Substitutions in an antibody Fv directed at a plant peptidyl-prolyl isomerase

The target was a peptidyl-prolyl cis-trans isomerase from Viridiplantae, with the sequence: MLWSLLGNFLALCASGYYDGTIFHRNIKGFMIQGGDPTGTGKGGTSIWGKKFNDEIRESLKHNARGVLSMANSGPNTNGSQFFITYGKQPHLNGLYTVFGRVIHGFEVLDLMEKTQTGTGDRPLAEIRINRVTIHANPLAG

The starting Fv, numbered sequentially along its heavy chain (HC) and light chain (LC), was: VH: QVQLVQSGAEVKKPGASVKVSCKAFGYTDTDYTIHWVRQAPGQGLEWVGWIFMDSGKTRYAQKFQGRVTMTRDTSISTAYMELSRLRSDDTAVYYCARLNLPKYPKLDSWGQGTMVTVSS VL: DIQMTQSPSSVSASVGDRVTIACQASQYIDEFLNWYQQRPGKAPQLLIYAASKLHSGVPSRFSGSGSGTDFTLTINSLQPEDFATYYCQQSESYPLTFGGGTKLEIK

Folding the sequences together gives this model.
Amino acid sequence: MLWSLLGNFLALCASGYYDGTIFHRNIKGFMIQGGDPTGTGKGGTSIWGKKFNDEIRESLKHNARGVLSMANSGPNTNGSQFFITYGKQPHLNGLYTVFGRVIHGFEVLDLMEKTQTGTGDRPLAEIRINRVTIHANPLAG
Amino acid sequence: QVQLVQSGAEVKKPGASVKVSCKAFGYTDTDYTIHWVRQAPGQGLEWVGWIFMDSGKTRYAQKFQGRVTMTRDTSISTAYMELSRLRSDDTAVYYCARLNLPKYPKLDSWGQGTMVTVSS
Amino acid sequence: DIQMTQSPSSVSASVGDRVTIACQASQYIDEFLNWYQQRPGKAPQLLIYAASKLHSGVPSRFSGSGSGTDFTLTINSLQPEDFATYYCQQSESYPLTFGGGTKLEIK
């Protein structure tokens, strides 16, 4: 069950935590990663102010373009960082927790994928989340 | 030039343990898994498991659960595989191989292999 | 677990021949199929990935094809250095599994 991880992501969205954050790592054919308010790749925390456990499900796989998954720095170290796949990445299954997918706006994903990168796969032209709007929250009472 | 160099051959008695090392040269990051694959004399290739160099997360083939432990030391770019309670049918060449996470999942670099012989 | 079945288990051929090796997966693996060459006494080496893409430095006489469950490796104009054992390997799911190997012997 992804209640804790999905709940964290939605709460961070609702609180404005991701507003103005960048995608700091972009690798064509692989994924784009963001959700770190420091923009360094080493920051970010959960809505609880601490790292939390993985919730890996065998049925939730990195099996397509546009899969959303939590980044981490080891087992059970989830915070705020996440990535969006550019294609099927089966070798990531078991390493990162899948929690969602893109359902619209793949043309934006295409534009992000084409962005040139420099050292550390950092986009040379900044890719920023301006704001997140929550249309429905399945965890809301 | 990317290269994996393994520790030397080992001769062990049944019931003992063996620890094989795999040092990576020419790597500047930890965004890869090291896979261990063994080959008994005259036989095919058998996957043992992997360790992710960045996080230390592991996954083992069910056959080896409870007997294998994989670790790594990122400061020297080295992965380790320890196999315990050795039996004669563990006699094999043990290879380490790299799977680079940002790329298509393939074992693109292999160590030279470490012969582990288990005999009375 | 995905079982990989390779055929033939061995083949004898002459320099200059065309050789085809088959590999079948027990379930759908898309294009997540790799081929390795293992020369006698040496570690395996990546030959082809993603069913059909040549690894850097691999001669163009090697080619791969297939998707889904049925895959082939073809060696055109066999050379003496191609004497080796060839393995297919699926990367669709863990555990990673290999075919039983095909030993290519030069007549």

All structures and binding effects described here were computed, and none was measured.

The first design combined HC K57F/P105L. HC K57 formed a salt bridge with target D54, lay against P75 and L95, and hydrogen-bonded to the G94 backbone, while HC P105 rested on target H91. When the pair was modeled, the complex was greatly destabilized, and the starting Fv remained the parent. No reliable binding geometry emerged. Either the loss of the lysine's polar contacts or the loss of the proline's rigidity could have been responsible.

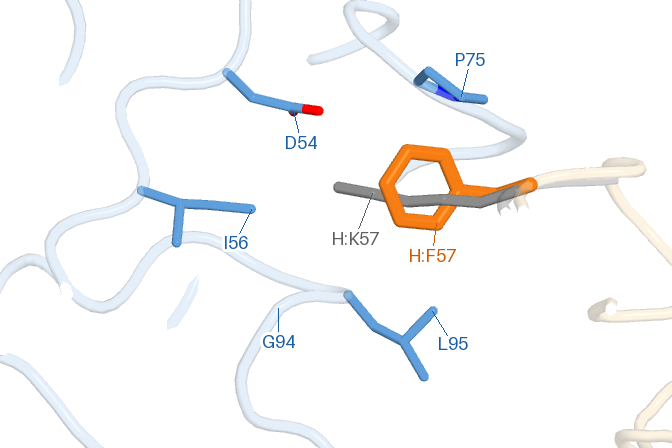
HC K57F is overlaid on the parent's pose near target D54, P75, G94 and L95, with the old side chain gray, the new one orange and target residues blue. These views use one predicted model apiece and draw its polar contacts as dashes; the description keeps to bonds found in a majority of the models.

HC F52I/K103L replaced a phenylalanine that touched target L95 and a lysine whose backbone hydrogen-bonded to target H91. The sequence containing both was predicted to bind far more loosely and was set aside. It could not be placed with confidence. Isoleucine may have covered L95 poorly, or leucine may have altered the CDR-H3 loop, but the two effects were not separated.

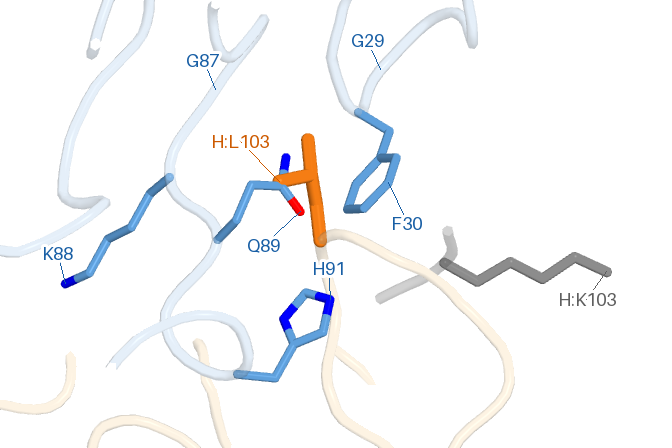
HC K103L is overlaid on the parent's pose near target F30, K88, Q89 and H91.

HC S55G removed a CDR-H2 side chain that sat against target G74. The binder bearing it outperformed the parent in the predictions and became the new parent. The glycine only grazed target S73, G74 and P75, so added contact did not explain the gain. Its backbone freedom may have eased the fit between the two loops.

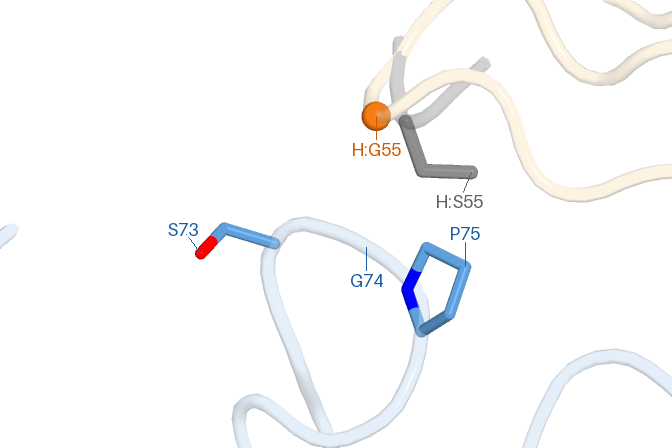
HC S55G is shown with target S73, G74 and P75.

LC S91T/Y94N altered two CDR-L3 residues, the serine brushing target P90 and the tyrosine brushing P90, H91 and N93. When these substitutions were modeled, the complex was essentially unaffected, and the parent was kept. The threonine remained in faint contact with target P90, and the asparagine with N93 alone. Both positions seemed peripheral to the interface.

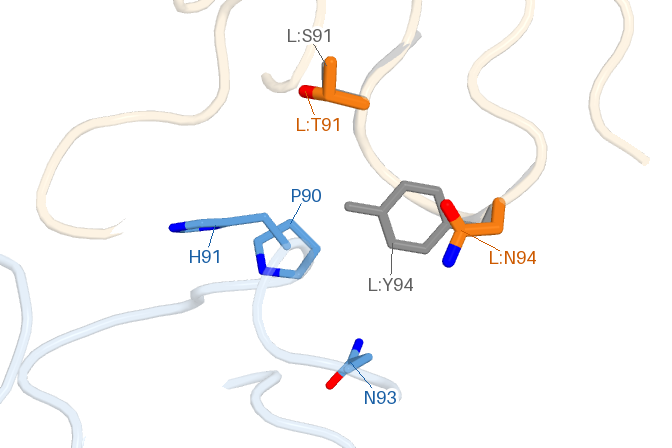
LC S91T/Y94N is shown with target P90, H91 and N93.

The next design paired HC F52R, at the ring touching target L95, with LC Y94N at the interface's edge. This sequence was predicted to bind more loosely and was not retained. The arginine hydrogen-bonded to target N72 and Y96 and lay against L95 and Y96, while the asparagine made no lasting contact. However, HC K57 lost its packing with target L95, and HC L101 its packing with H91 and L92. Since LC Y94N had been tolerated earlier, the arginine was the likelier cause, apparently gaining hydrogen bonds at the expense of neighboring contacts.

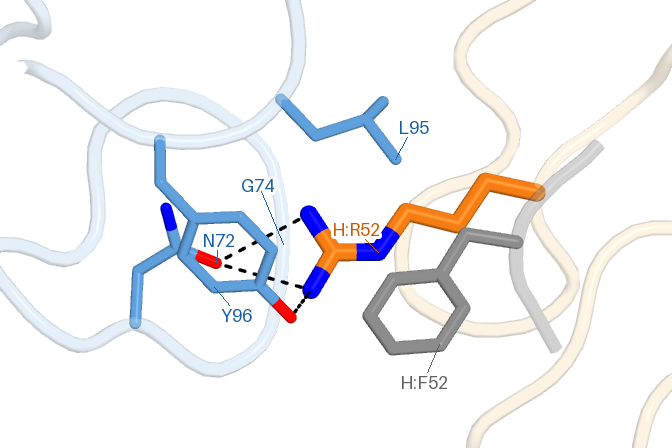
HC F52R is shown with target N72, L95 and Y96.

HC R59N replaced a CDR-H2 arginine that formed a salt bridge with target E58. The binder bearing it was predicted to perform like the parent, which was kept. The asparagine had no stable partner on the target, suggesting that the bridge contributed little, as is common for charge pairs exposed to water.

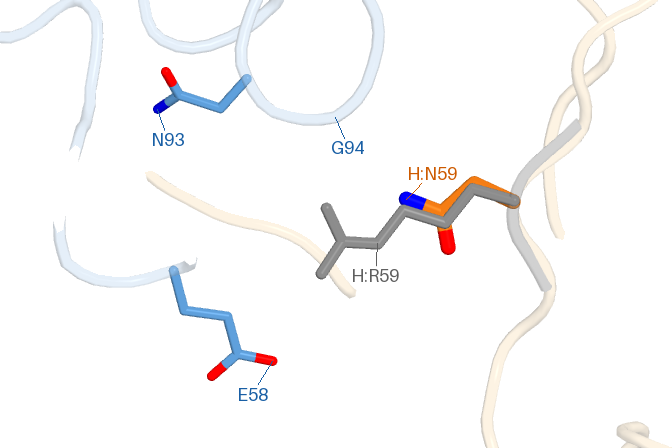
HC R59N is shown with target E58, N93 and G94.

HC G55S was combined with LC E92D. The glycine skimmed target S73 to P75, and the glutamate made both a salt bridge and a packing contact with target K88. In the model, the stability of the complex was about unchanged, and neither substitution was adopted. The serine lay against target G74 and P75, the aspartate kept only the salt bridge, and HC P105 gained contact with target P90. Because glycine had earlier been preferred to serine, the aspartate may have offset a cost of the reversion.

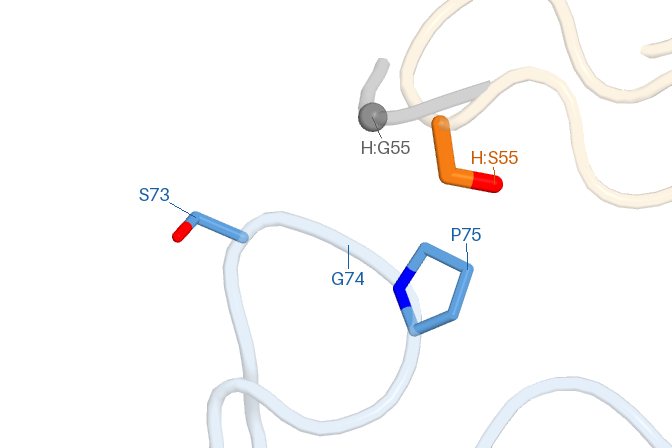
HC G55S is shown with target S73, G74 and P75.

HC L99N changed a CDR-H3 leucine that leaned on target H91. The resulting sequence was predicted to bind more loosely, so leucine stayed. The asparagine scarcely reached H91, although HC P105 gained contact with target P90. A nonpolar side chain probably covered the histidine ring better than a polar amide did.

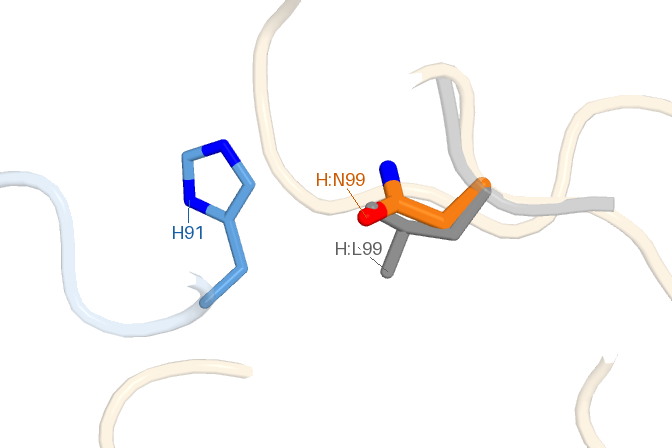
HC L99N is shown with target H91.

HC P105H exchanged the proline resting on target H91 for a larger, aromatic residue. The binder bearing it fell far below the parent in predicted binding and was discarded. No dependable pose was found. This single substitution suggested that the proline's compact shape, or its restraint on the loop, mattered, and that its loss might have sufficed to impair the first design.

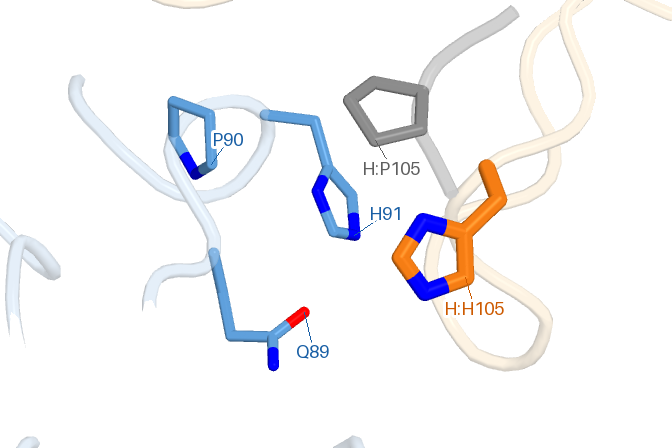
HC P105H is shown with target Q89, P90 and H91.

LC E92L replaced the glutamate that packed and paired with target K88. When it was modeled, the complex was severely destabilized, and the parent was retained. The binding geometry became uncertain. Since aspartate had been tolerated without the packing contact, the negative charge appeared to be the important feature.

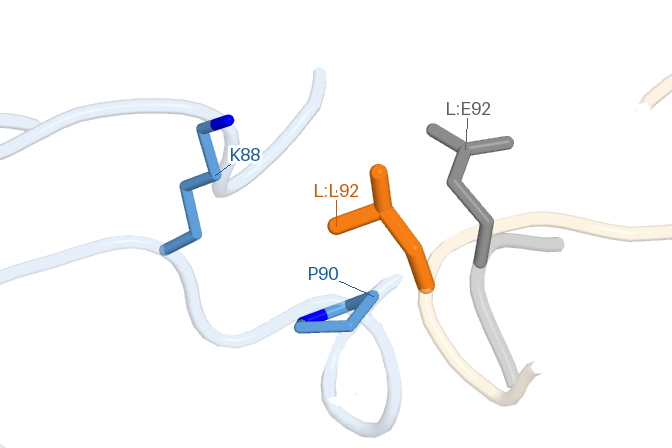
LC E92L is shown with target K88 and P90.

HC G55A/L101D changed the glycine near target G74 and a CDR-H3 leucine that nestled among target H91, L92 and L95, its backbone hydrogen-bonded to H91. The sequence containing them was expected to bind much more loosely and was dropped. No convincing complex was obtained. Burying a carboxylate in this largely nonpolar patch was a plausible cause, although the alanine could have contributed.

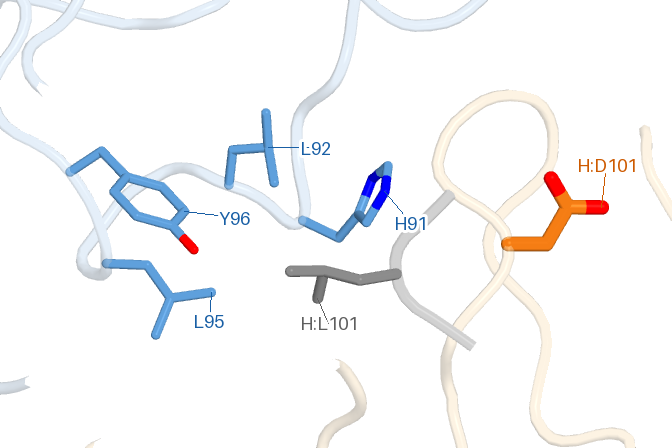
HC L101D is overlaid on the parent's pose near target H91, L92, L95 and Y96.

HC P105R was tested with LC Y94N, replacing the proline on target H91 and the tyrosine that lightly touched the same region. This binder greatly underperformed the parent in the predictions and was not pursued. Its position on the target was unresolved. The earlier results at both sites pointed to the replacement of proline as the more probable cause.

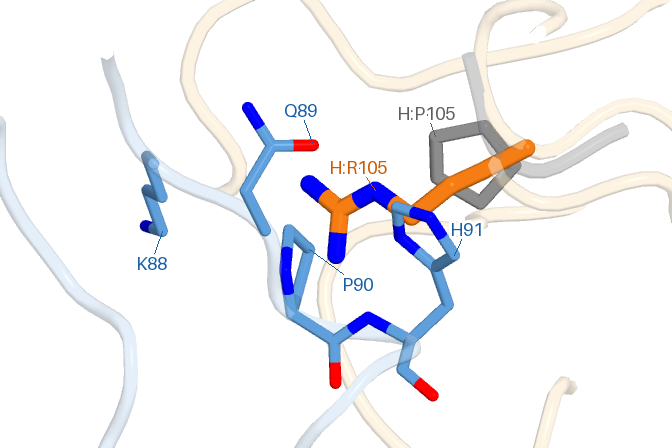
HC P105R is overlaid on the parent's pose near target K88, Q89, P90 and H91.

HC W50V/L101N altered two residues that contacted target L95, the leucine also engaging H91 and L92. When the pair was modeled, the complex was strongly destabilized, and the parent stood. No trustworthy arrangement was found. Both substitutions reduced the nonpolar surface available to L95, a reasonable explanation that could not be assigned to either alone.

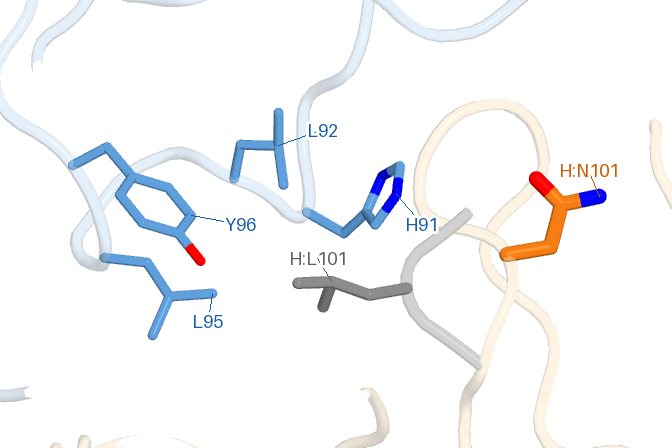
HC L101N is overlaid on the parent's pose near target H91, L92, L95 and Y96.

HC K57Q was paired with LC E92D. The lysine contacted target D54, P75, G94 and L95, and the glutamate engaged target K88. The sequence containing both was predicted to bind more tightly and became the parent. The glutamine lay against target G74, P75 and L95 without the D54 salt bridge or G94 hydrogen bond, while the aspartate still paired with K88. Packing thus seemed to matter more than charge at HC 57, though either substitution could have supplied the gain.

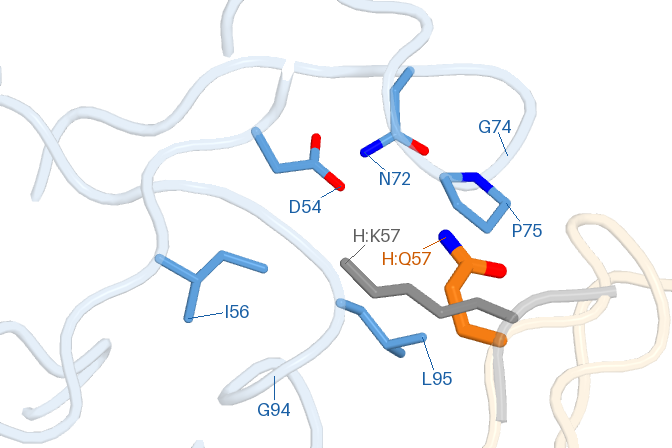
HC K57Q is shown with target D54, G74, P75, G94 and L95.

HC G55F and LC D92Y placed aromatic rings at the glycine bordering target S73 to P75 and at the aspartate paired with target K88. The binder bearing them was predicted to perform far worse than the parent and was rejected. It adopted no well-defined pose. Loss of the acid matched the LC E92L result, and phenylalanine may also have crowded the target loop.

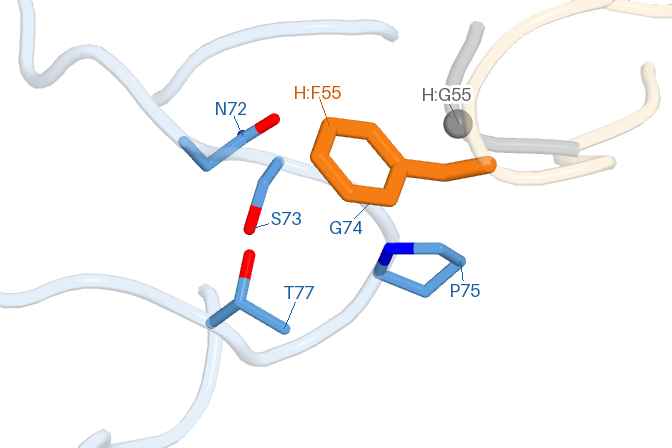
HC G55F is overlaid on the parent's pose near target S73, G74 and P75.

HC D54G removed a CDR-H2 aspartate that had no persistent contact with the target. When it was modeled, the complex was largely unaffected, and the substitution was not carried forward. Glycine likewise made no lasting contact, consistent with a position outside the interface.

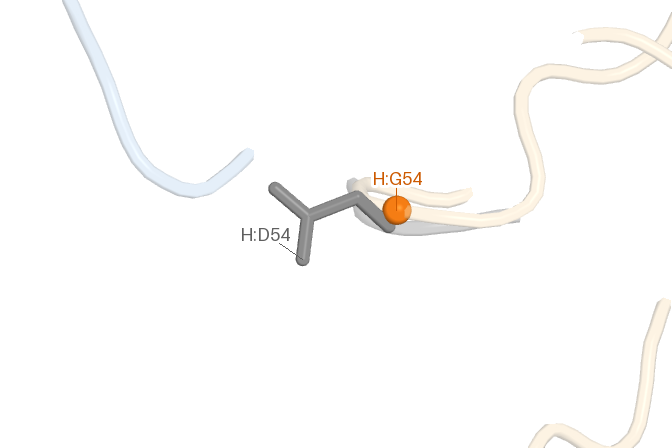
HC D54G is shown with no target residue close enough to be drawn.

HC D31E/P102K changed a CDR-H1 aspartate salt-bridged to target R25 and a CDR-H3 proline lying against target F30. The sequence containing them was predicted to bind more tightly, and both were adopted. The glutamate kept the bridge, while the lysine touched target I27 and F30 but brought its positive charge close to R25. Packing by the lysine's aliphatic stem, or the glutamate's longer reach, may have outweighed that repulsion, but neither was tested alone.

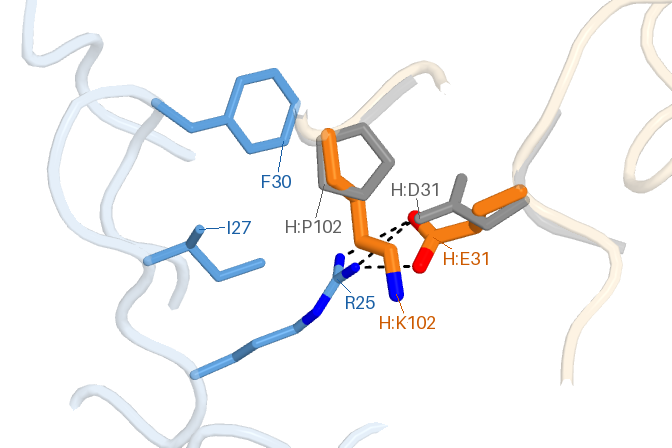
HC D31E/P102K is shown with target R25, I27 and F30.

The best design overall carried HC D31E/S55G/K57Q/P102K and LC E92D. It was predicted to bind far better than the starting Fv, with a confidently modeled interface, and its sequence was: VH: QVQLVQSGAEVKKPGASVKVSCKAFGYTDTEYTIHWVRQAPGQGLEWVGWIFMDGGQTRYAQKFQGRVTMTRDTSISTAYMELSRLRSDDTAVYYCARLNLKKYPKLDSWGQGTMVTVSS VL: DIQMTQSPSSVSASVGDRVTIACQASQYIDEFLNWYQQRPGKAPQLLIYAASKLHSGVPSRFSGSGSGTDFTLTINSLQPEDFATYYCQQSDSYPLTFGGGTKLEIK

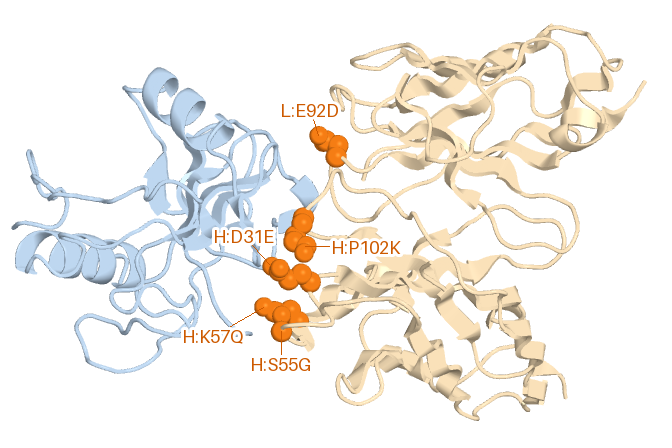
The final complex is shown with the target pale blue, the binder pale orange and the side chains that differ from the start as orange spheres.

Taken together, the predictions favored nonpolar coverage of target P90, H91, L92 and L95, supplied by leucines at HC 99 and 101, proline at HC 105 and aromatic rings at HC 50 and 52, with backbone hydrogen bonds from HC 101 and 103 to H91. Among these, only HC 99 and 105 were tested singly. Target K88 called for an acid at LC 92, alongside the unvaried LC D30 and F32. The best design also had glycine at HC 55, glutamine at HC 57, an acid at HC 31 facing target R25, and a long side chain at HC 102 across target I27 and F30.

The predictions disfavored replacing HC P105 or removing the LC 92 charge, as well as designs with polar residues at HC 99 or 101, without the rings at HC 50 or 52, or with bulk at HC 55. HC 54 and 59 and LC 91 and 94 appeared tolerant of the changes tried. Preserving the packing around target H91 and L95 and the charge pair with K88 seemed to count for more than adding hydrogen bonds or keeping every salt bridge.